Changing a minibinder's interface with ImuA

A tryptophan on one helix of the target lay against two helices of the starting binder at once. Nearby were further aromatic residues and a patch of small nonpolar side chains. The target was the translesion DNA synthesis-associated protein ImuA from a Betaproteobacteria bacterium, possibly one domain of it, and the binder was a three-helix protein of 68 residues. All structures and all changes in binding described here were computed, and none was checked by measurement.

Target sequence: MKTALAELLHHPLVWRGDQLAASLDTISTGFADLDSELPGGGWPKGALTELLRDGEGIGEMRLLLPALERLAQADEWIFLVAPPHLPYPPAFAAAGIDPEKMIVVGAAEEKHRWWAAEQVLRANSAGALLFWPQLVNDQRLRRLQLAAQEGATPGFVFANTARAGQPSPSPLRIRLDVTGRQLRIDIFKRRGGMMAKPLLLDVAVVSSHAENGRVTRASGSARTQLERIPAKRPPSFHRQYPVGTSRKIWNRALARADEVARVPGPDPREGSSSRPSNARAL

Starting binder: MKLTKEEMIKVTRDGVKEMQASSKSDSAESRQRRLFYRLLLLLIYIAQGMSPSEAEKFLAKFKKLLKQ

Predicted starting complex, target first:
């Protein structure tokens, strides 16, 4: 599939027109074996990808790290809506992701979390949305998928594997589980049909940042065969918070990844209404 | 984390001024800058406990006040 794409990109007229499969807007996953199973060679932009698993911390974030690293290095924003655990900024920094490019959004009510995710997608100002809803149904997913289609932001929705049998508008749905040290990846919905058999990826090794093959692959050869594409494209919007004394307030207000770890526990005065997030994969 | 009313006003003013200062370059970049700061302000208001309707009204009110 990807070799045919390279040939199509050689011809300007074919680049447009009816060869839309070769023009699918994606971002490489950073894993060659996974890219070869994905239409367009990567995570779809302007669309939802459902990542279904039975627990948190099984390596699902490591699956995304290579793509997130490239987005952060391209000065793109990464939005995390309602993550089940506070991100640990040094772990992302070790993966090559500047924690300042990660924006963590919380909300007390589930409907407001869905609304926030929708706004991130509609604004089309983010390089990626990662969303951990607690109450998932087909109607909410359809609304979110429509929002994604208005722009080019890839949207990742984390949910429980029990959802696999439920209807969904998402064009890409992947079941994840752990087999030994490896992440088992079962693409059970994609454009173009089912995969022949699940992939096994060692994400602890492949998510290493400094010395992966992406760096060596980025030098030169595809560039000479395609239209001149700028080596770096700046974000299409402002790269930093408003200047002046308000930067400290902006950082606190947005609950950036390095500040979300300070979220206090329930307070008896207001904590009698518990929201049973049940941190596990629920 | 909760912001004081003074902090909310300051954050809103700074963000709206960034939206209004968006005429520096071509219209596509300026539009995306406006969308980005609008998004961040609305997300801040949601994180501070407003409903979407309250957040939109609060922002609209401030934009009128800052038209000078």
């Amino acid at each position: 599939m990807k070799t045919a794409l390279a040939e199509l990109l050689h011809h300007p007229l074919v680049w447009r027109g009816d060869q839309l499969a070769a023009s699918l807007d994606t971002i490489s996953t950073g894993f060659a074996d996974l890219d070869s199973e994905l239409p367009g060679g990567g995570w779809p932009k302007g669309a939802l990808t459902e990542l279904l698993r039975d627990g948190e911390g099984i390596g699902e974030m490591r699956l995304l790290l290579p793509a997130l690293e490239r987005l952060a290095q391209a000065d793109e924003w990464i939005f995390l809506v309602a993550p089940p655990h506070l991100p640990y900024p040094p772990a992302f920094a070790a993966a090559g992701i500047d924690p300042e490019k990660m924006i963590v959004v919380g909300a007390a009510e589930e409907k407001h979390r869905w609304w926030a995710a929708e706004q991130v997608l509609r604004a089309n100002s983010a390089g990626a949305l990662l969303f951990w809803p607690q109450l998932v149904n087909d109607q909410r997913l359809r609304r979110l998928q429509l929002a994604a289609q208005e722009g080019a932001t890839p949207g990742f929705v984390f949910a429980n594997t029990a959802r696999a049998g439920q209807p969904s508008p998402s064009p890409l749905r992947i079941r994840l589980d752990v087999t030994g040290r490896q992440l088992r990846i079962d693409i059970f919905k994609r454009r173009g049909g089912m995969m022949a058999k699940p992939l096994l990826l060692d994400v602890a090794v492949v998510s290493s940042h400094a010395e992966n093959g992406r760096v060596t692959r980025a030098s030169g050869s595809a560039r000479t065969q395609l239209e001149r594409i700028p080596a770096k494209r700046p974000p299409s919007f402002h790269r930093q918070y408003p200047v002046g004394t308000s930067r400290k307030i902006w950082n606190r207000a947005l609950a950036r990844a390095d500040e979300v770890a300070r979220v206090p526990g329930p307070d008896p005065r207001e904590g009698s209404s518990s929201r049973p997030s049940n941190a596990r994969a629920l | 984390m909760k912001l004081t009313k003074e902090e909310m006003i300051k954050v809103t003013r700074d963000g709206v001024k960034e939206m209004q200062a968006s005429s520096k370059s071509d219209s596509a970049e300026s539009r995306q800058r406006r969308l980005f700061y609008r998004l961040l302000l609305l997300l801040i208001y949601i994180a501070q406990g407003m409903s979407p309707s309250e957040a939109e009204k609060f922002l609209a009110k401030f934009k009128k006040l800052l038209k000078q």

Every substitution was made in the binder, and every residue numbered above 68 belongs to the target. Each mutant was built from the best design so far, called the current lead, and compared with it.

1. The first mutant carried E7I, G15A, R33K and L42I. Glu7 had touched Ile249 and formed a salt bridge with Arg252, while Leu42 lay against Trp115. Gly15 had grazed Pro242 and Trp250, and Arg33 had grazed Phe237. The set was predicted to be very damaging, and the mutant could not be placed reliably on the target. Isoleucine cannot form a salt bridge, which may have contributed.

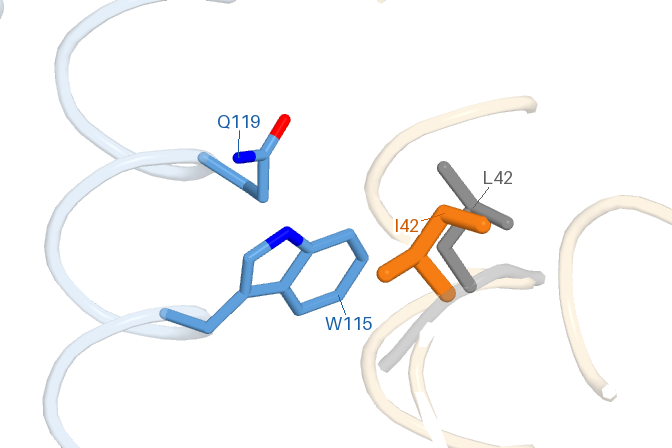
L42I near target Trp115 and Gln119, overlaid on the earlier pose, with the old side chain gray, the new one orange and target residues blue. The close-ups each come from a single predicted structure, whose polar contacts are dashed; some don't hold up in repeat predictions, and the text doesn't count them.

2. F36L, L43Q, I44L and I46K all altered helix 2. Phe36 had contacted Trp77, Phe79 and Ser125, and Leu43 had sat against Phe79, Val105 and Ala116. Ile44 had met Trp250, Ala253 and Leu254, and Ile46 had met Trp115. Predicted binding was far weaker, with no dependable binding mode. Polar glutamine and charged lysine probably suited this oily surface poorly.

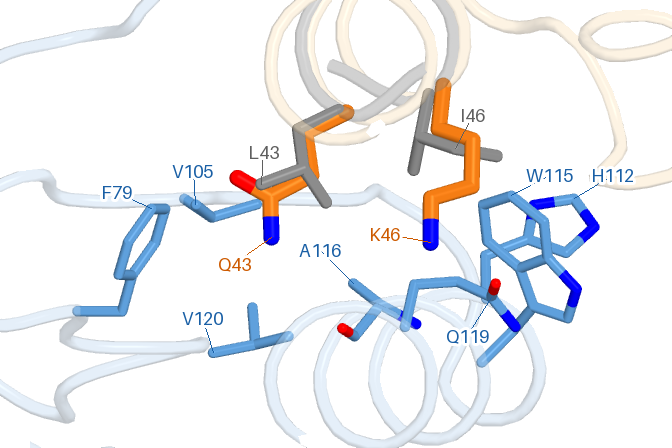
L43Q and I46K, overlaid on the earlier pose, near target Phe79, Val105, Trp115 and Ala116.

3. Next came K2M, E7K, D14F and L39F. The backbone of Lys2 had hydrogen-bonded to Arg252, the salt-bridge partner of Glu7. Asp14 had touched Pro242 and hydrogen-bonded to Ser246, while Leu39 nestled among Phe79, Gln119, Val120 and Ala123. This mutant came out far behind in the prediction, and its position was uncertain. Repulsion between Lys7 and Arg252 or crowding around Phe39 could have been responsible.

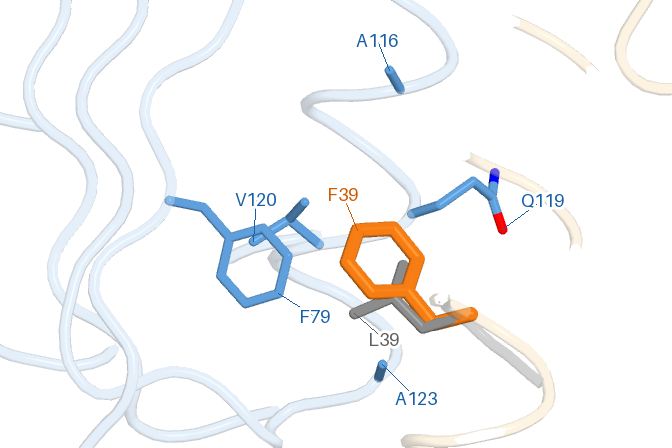
L39F, overlaid on the earlier pose, among target Phe79, Gln119, Val120 and Ala123.

4. E7W, E18M, E29H and L43I were combined. Glu7 had paired with Arg252, Glu18 had rested on Pro242, Glu29 had brushed Ser236, and Leu43 had occupied the patch around Val105. The mutant was greatly inferior by the score and gave no trustworthy complex. It removed three negative charges and put a branch close to the backbone at position 43, and either change might have mattered.

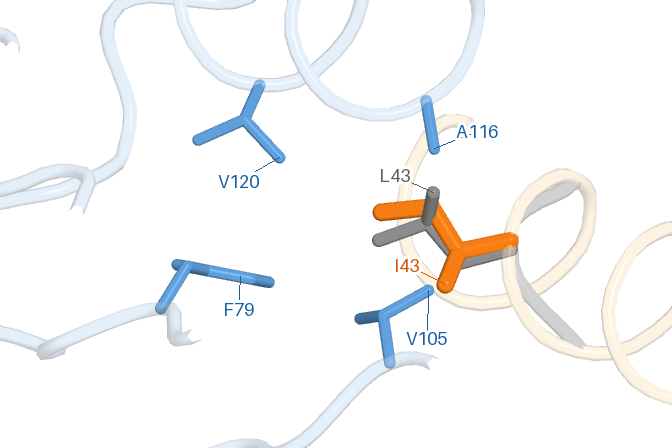
L43I, overlaid on the earlier pose, with target Phe79, Val105, Ala116 and Val120.

5. K10S and F36R replaced a lysine that skimmed Thr245 and Ser246 and the phenylalanine beside Trp77 and Phe79. The pair was expected to hurt binding. In a shifted pose, Ser10 grazed Ile249, while Arg36 touched Trp77, Ile103 and Gln240 and hydrogen-bonded to the backbone of Arg239. Leu39 lost Val120 and Ala123, and Leu40 lost Phe79. The new polar contacts apparently did not repay the lost nonpolar packing.

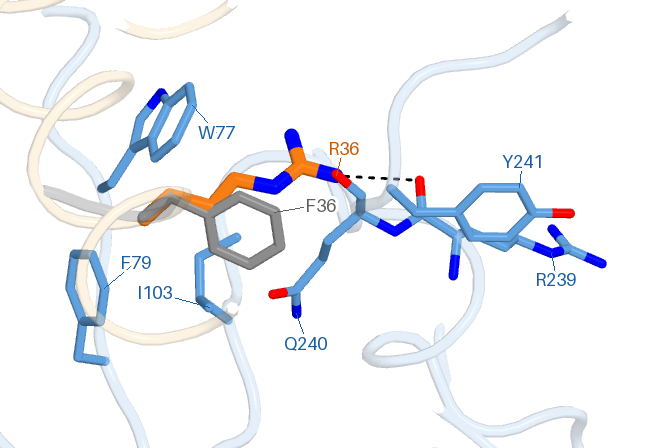
F36R near target Trp77, Ile103, Arg239 and Gln240, with the old binder overlaid on the new pose.

6. R33L and F36V changed the arginine at the edge of Phe237 and the same phenylalanine. Predicted binding was much weaker. Leu33 reached Trp77, and Val36 touched Trp77, Phe79 and Ile103, but the binder moved, and Leu39 and Leu40 lost the same partners as in mutant 5. Since a charged and a nonpolar replacement both accompanied this shift, the ring of Phe36 may have helped seat the helix.

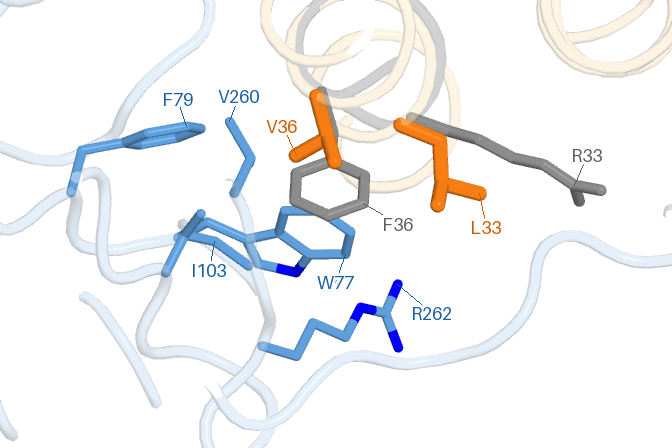
F36V and R33L near target Trp77, Phe79 and Ile103, with the old binder overlaid on the new pose.

7. D14W and L43A enlarged the residue bonded to Ser246 and shrank the one facing Phe79, Val105 and Ala116. They were predicted to be severely damaging, and no convincing placement emerged. Alanine probably left the nonpolar patch underfilled, although the bulky tryptophan could also have interfered.

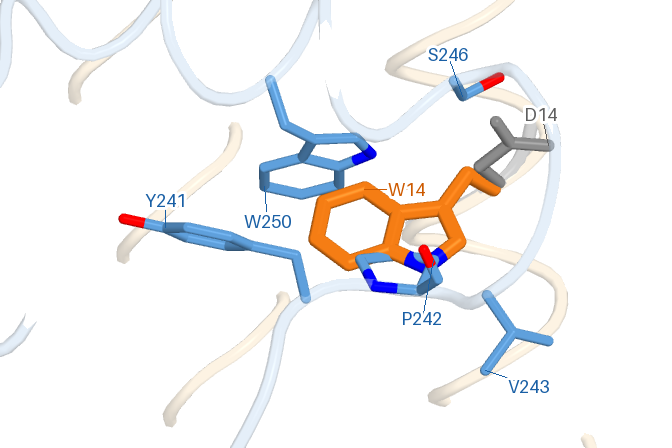
D14W, overlaid on the earlier pose, near target Pro242, Ser246 and Trp250.

8. L39M and A47R replaced the leucine among Phe79, Gln119, Val120 and Ala123 and an alanine in slight contact with Gly106 and Ala253. The mutant fell far behind in the prediction. The binder shifted, leaving Met39 against Ala116 and Gln119, while Arg47 touched Arg256 and hydrogen-bonded to the backbone of Ala255. Leu40 and Leu43 both lost Phe79, so the likely cost was poorer coverage of that ring.

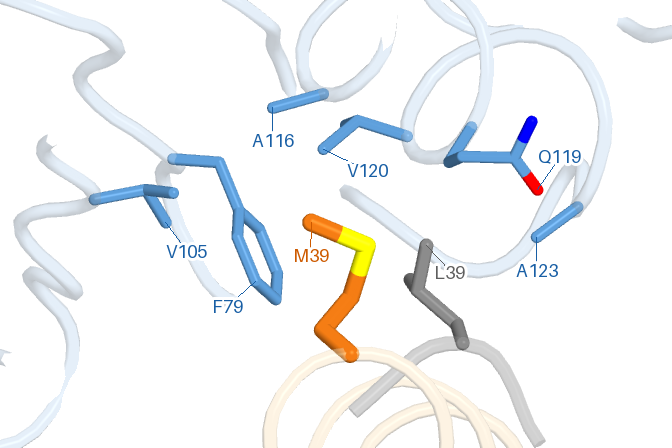
L39M with target Phe79, Ala116, Gln119, Val120 and Ala123.

9. This mutant contained E7S, E18D, L41F and E56F. Glu7 had bridged to Arg252, Glu18 had met Pro242, Leu41 had leaned on Trp250, and Glu56 had just reached Trp115. The set was expected to hurt greatly, and the binding mode was unresolved. Glu7 had now been replaced in four mutants with large predicted losses, which suggested a role for its salt bridge, though it was never changed alone.

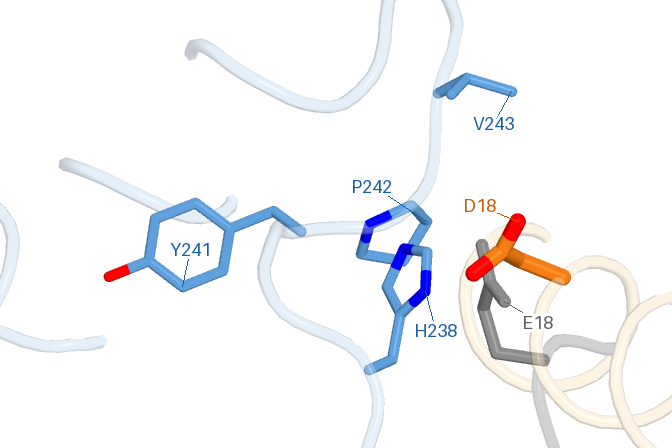
E18D, overlaid on the earlier pose, beside target Tyr241 and Pro242.

10. L39D and L40M altered adjacent leucines that shared Phe79, with Leu40 also touching Tyr241 and Trp250. Predicted binding was far weaker, and the binder had no well-defined position. Burying a carboxylate among nonpolar groups is costly, which made Asp39 the likelier cause.

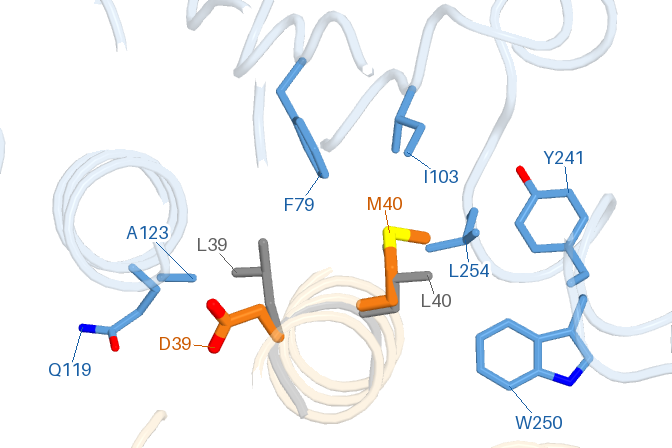
L40M and L39D, overlaid on the earlier pose, near target Phe79, Ala123, Tyr241 and Trp250.

11. K10Q and A28P changed the lysine skimming Thr245 and Ser246 and a helix 2 alanine with no steady target contact. The pair was predicted to be advantageous and became the current lead. Gln10 only brushed Thr245, Pro28 had no steady partner, and Leu3 gained contact with Arg252. These contacts did not explain the gain well. Proline can suit the first turn of a helix, so the effect may have been indirect.

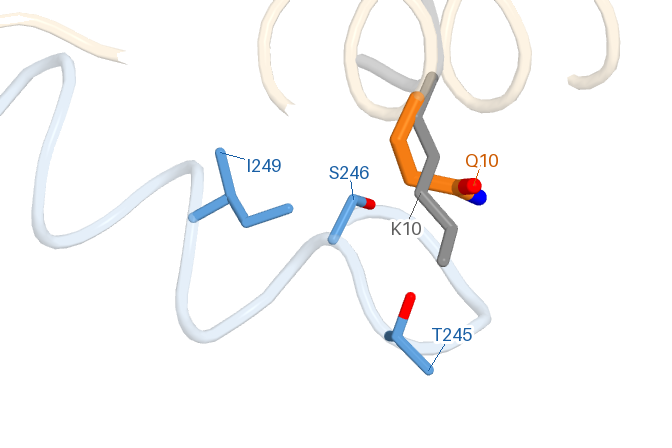
K10Q near target Thr245, Ser246 and Ile249.

12. M1K, L3V, R33W and Y37I were added to the new lead. Met1 had grazed Arg252, Asp258 and Glu259, and Leu3 had lain against Arg252 and Ala253. Arg33 had skirted Phe237 and Gln240, and Tyr37 had rested on Pro242. The mutant was far inferior by the score and could not be positioned with confidence. Aromatic rings pack well against proline, so losing the ring at position 37 was one possible cause.

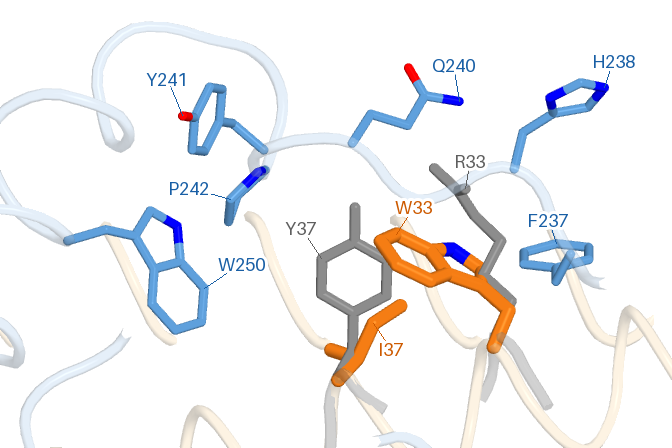
R33W and Y37I, overlaid on the earlier pose, near target Phe237, Gln240 and Pro242.

13. M1Q and L43V replaced the loosely engaged first residue and the leucine spanning Phe79, Val105 and Ala116. They were predicted to be highly damaging. Gln1 brushed Arg252, and Val43 retained only Val105. Asp14 gained a hydrogen bond to Trp250 and Leu40 reached Leu254, but these evidently did not compensate. Valine was probably too short for the patch.

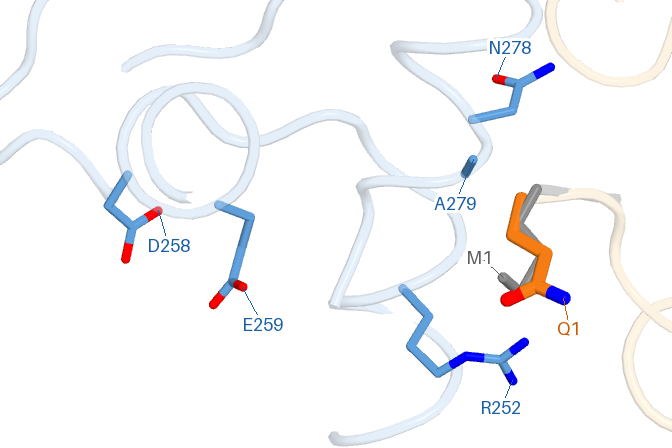
M1Q near target Arg252, Asp258 and Glu259.

14. K2R, L3V, D14S and Y37F came together. Lys2 and Leu3 had engaged Arg252, Asp14 by now only grazed Val243 and Thr245, and Tyr37 lay on Pro242. The set was predicted to be tolerated, with about the same binding, and the current lead was kept. Arg2 preserved the backbone hydrogen bond, which needs no particular side chain, and Val3 kept Arg252 and Ala253. Ser14 made only light contacts, while Phe37 met Gln240 and Trp250, suggesting that the tyrosine hydroxyl was dispensable.

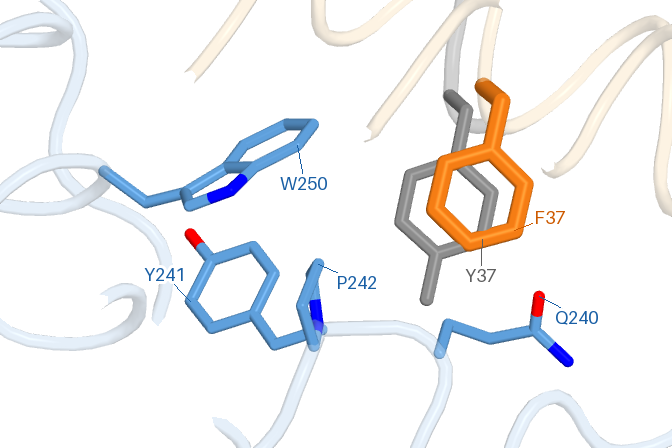
Y37F with target Gln240, Tyr241, Pro242 and Trp250.

15. Y37R, L40I, L43F and I44L all fell in helix 2. Tyr37 had touched Pro242, Leu40 had spanned Phe79 and Trp250, Leu43 had covered the Val105 patch, and Ile44 had met Trp250, Ala253 and Leu254. The mutant came out far behind in the prediction, without a credible placement. Losing the ring at 37 or reshaping both side chains against Trp250 may have spoiled the fit.

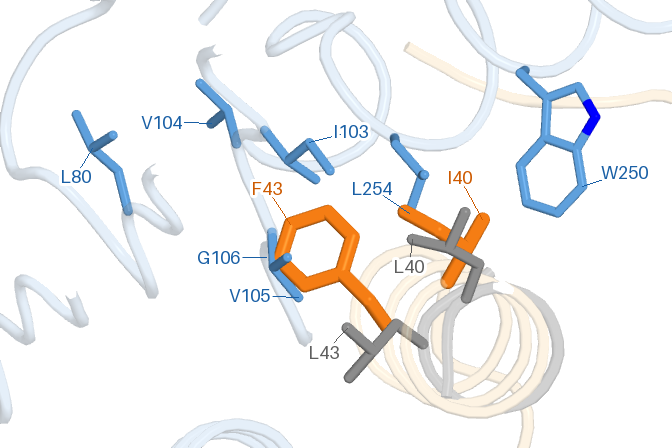
L43F and L40I, overlaid on the earlier pose, near target Ile103, Val105, Trp250 and Leu254.

16. Q32V, L43F, I46V and A47K also lay in helix 2. Gln32 had brushed Asn124 and Ser125, and Ala47 had brushed Gly106 and Ala253. Leu43 had faced Phe79, Val105 and Ala116, and Ile46 had faced Trp115. Predicted binding was stronger, and this mutant became the current lead. The pose shifted so that Val32 met Trp77, Phe79 and Phe237, while Phe36 moved to Ile103 and Phe237. Phe43 reached Val105, Ala107, Ala116, Glu259 and Val260, Val46 touched His112 and Trp115, and Lys47 formed a salt bridge with Glu259. Broader packing and the new charge pair probably both helped. L43F had also been in mutant 15, so its value seemed to depend on its neighbors.

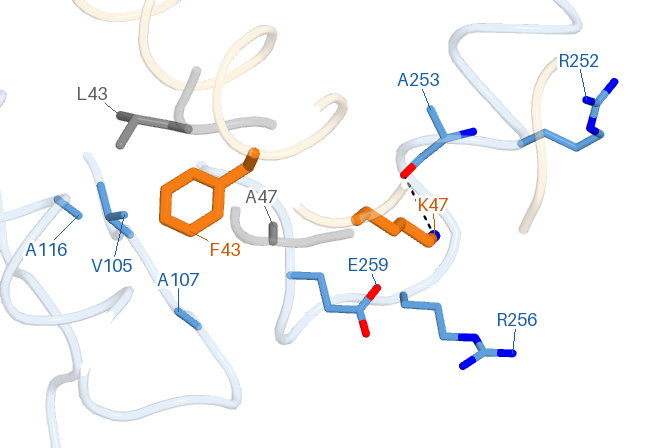
L43F and A47K with target Val105, Ala107, Ala116 and Glu259.

Mutant 16 was the best design overall, carrying K10Q, A28P, Q32V, L43F, I46V and A47K. It came out far ahead of the start in the prediction, with a confidently modelled interface.

Final binder: MKLTKEEMIQVTRDGVKEMQASSKSDSPESRVRRLFYRLLLLFIYVKQGMSPSEAEKFLAKFKKLLKQ

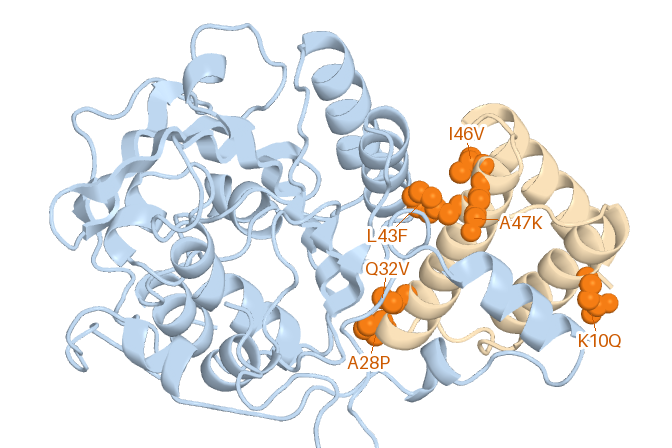
The whole final complex, with the target pale blue, the binder pale orange and the side chains that differ from the start as orange spheres.

For this target, the predictions favored a largely nonpolar face on binder helix 2. Val32, Leu35 and Leu39 covered target Phe79, Phe36 met Ile103 and Phe237, Leu40 and Ile44 lay against Trp250, and Leu42 and Val46 joined helix 3 around Trp115. Position 43 appeared to need a large hydrophobic side chain, either leucine or, with suitable neighbors, phenylalanine. Position 37 did best with an aromatic ring. At the rim, the favored design paired Glu7 with target Arg252 and Lys47 with target Glu259, and its Arg38 and Glu56 hydrogen-bonded to Gln119. The predictions argued against replacing Glu7, Phe36 or Leu39, against small or polar residues at 43, and against charges within the nonpolar face. Because every mutant combined substitutions, each of these preferences remained an inference.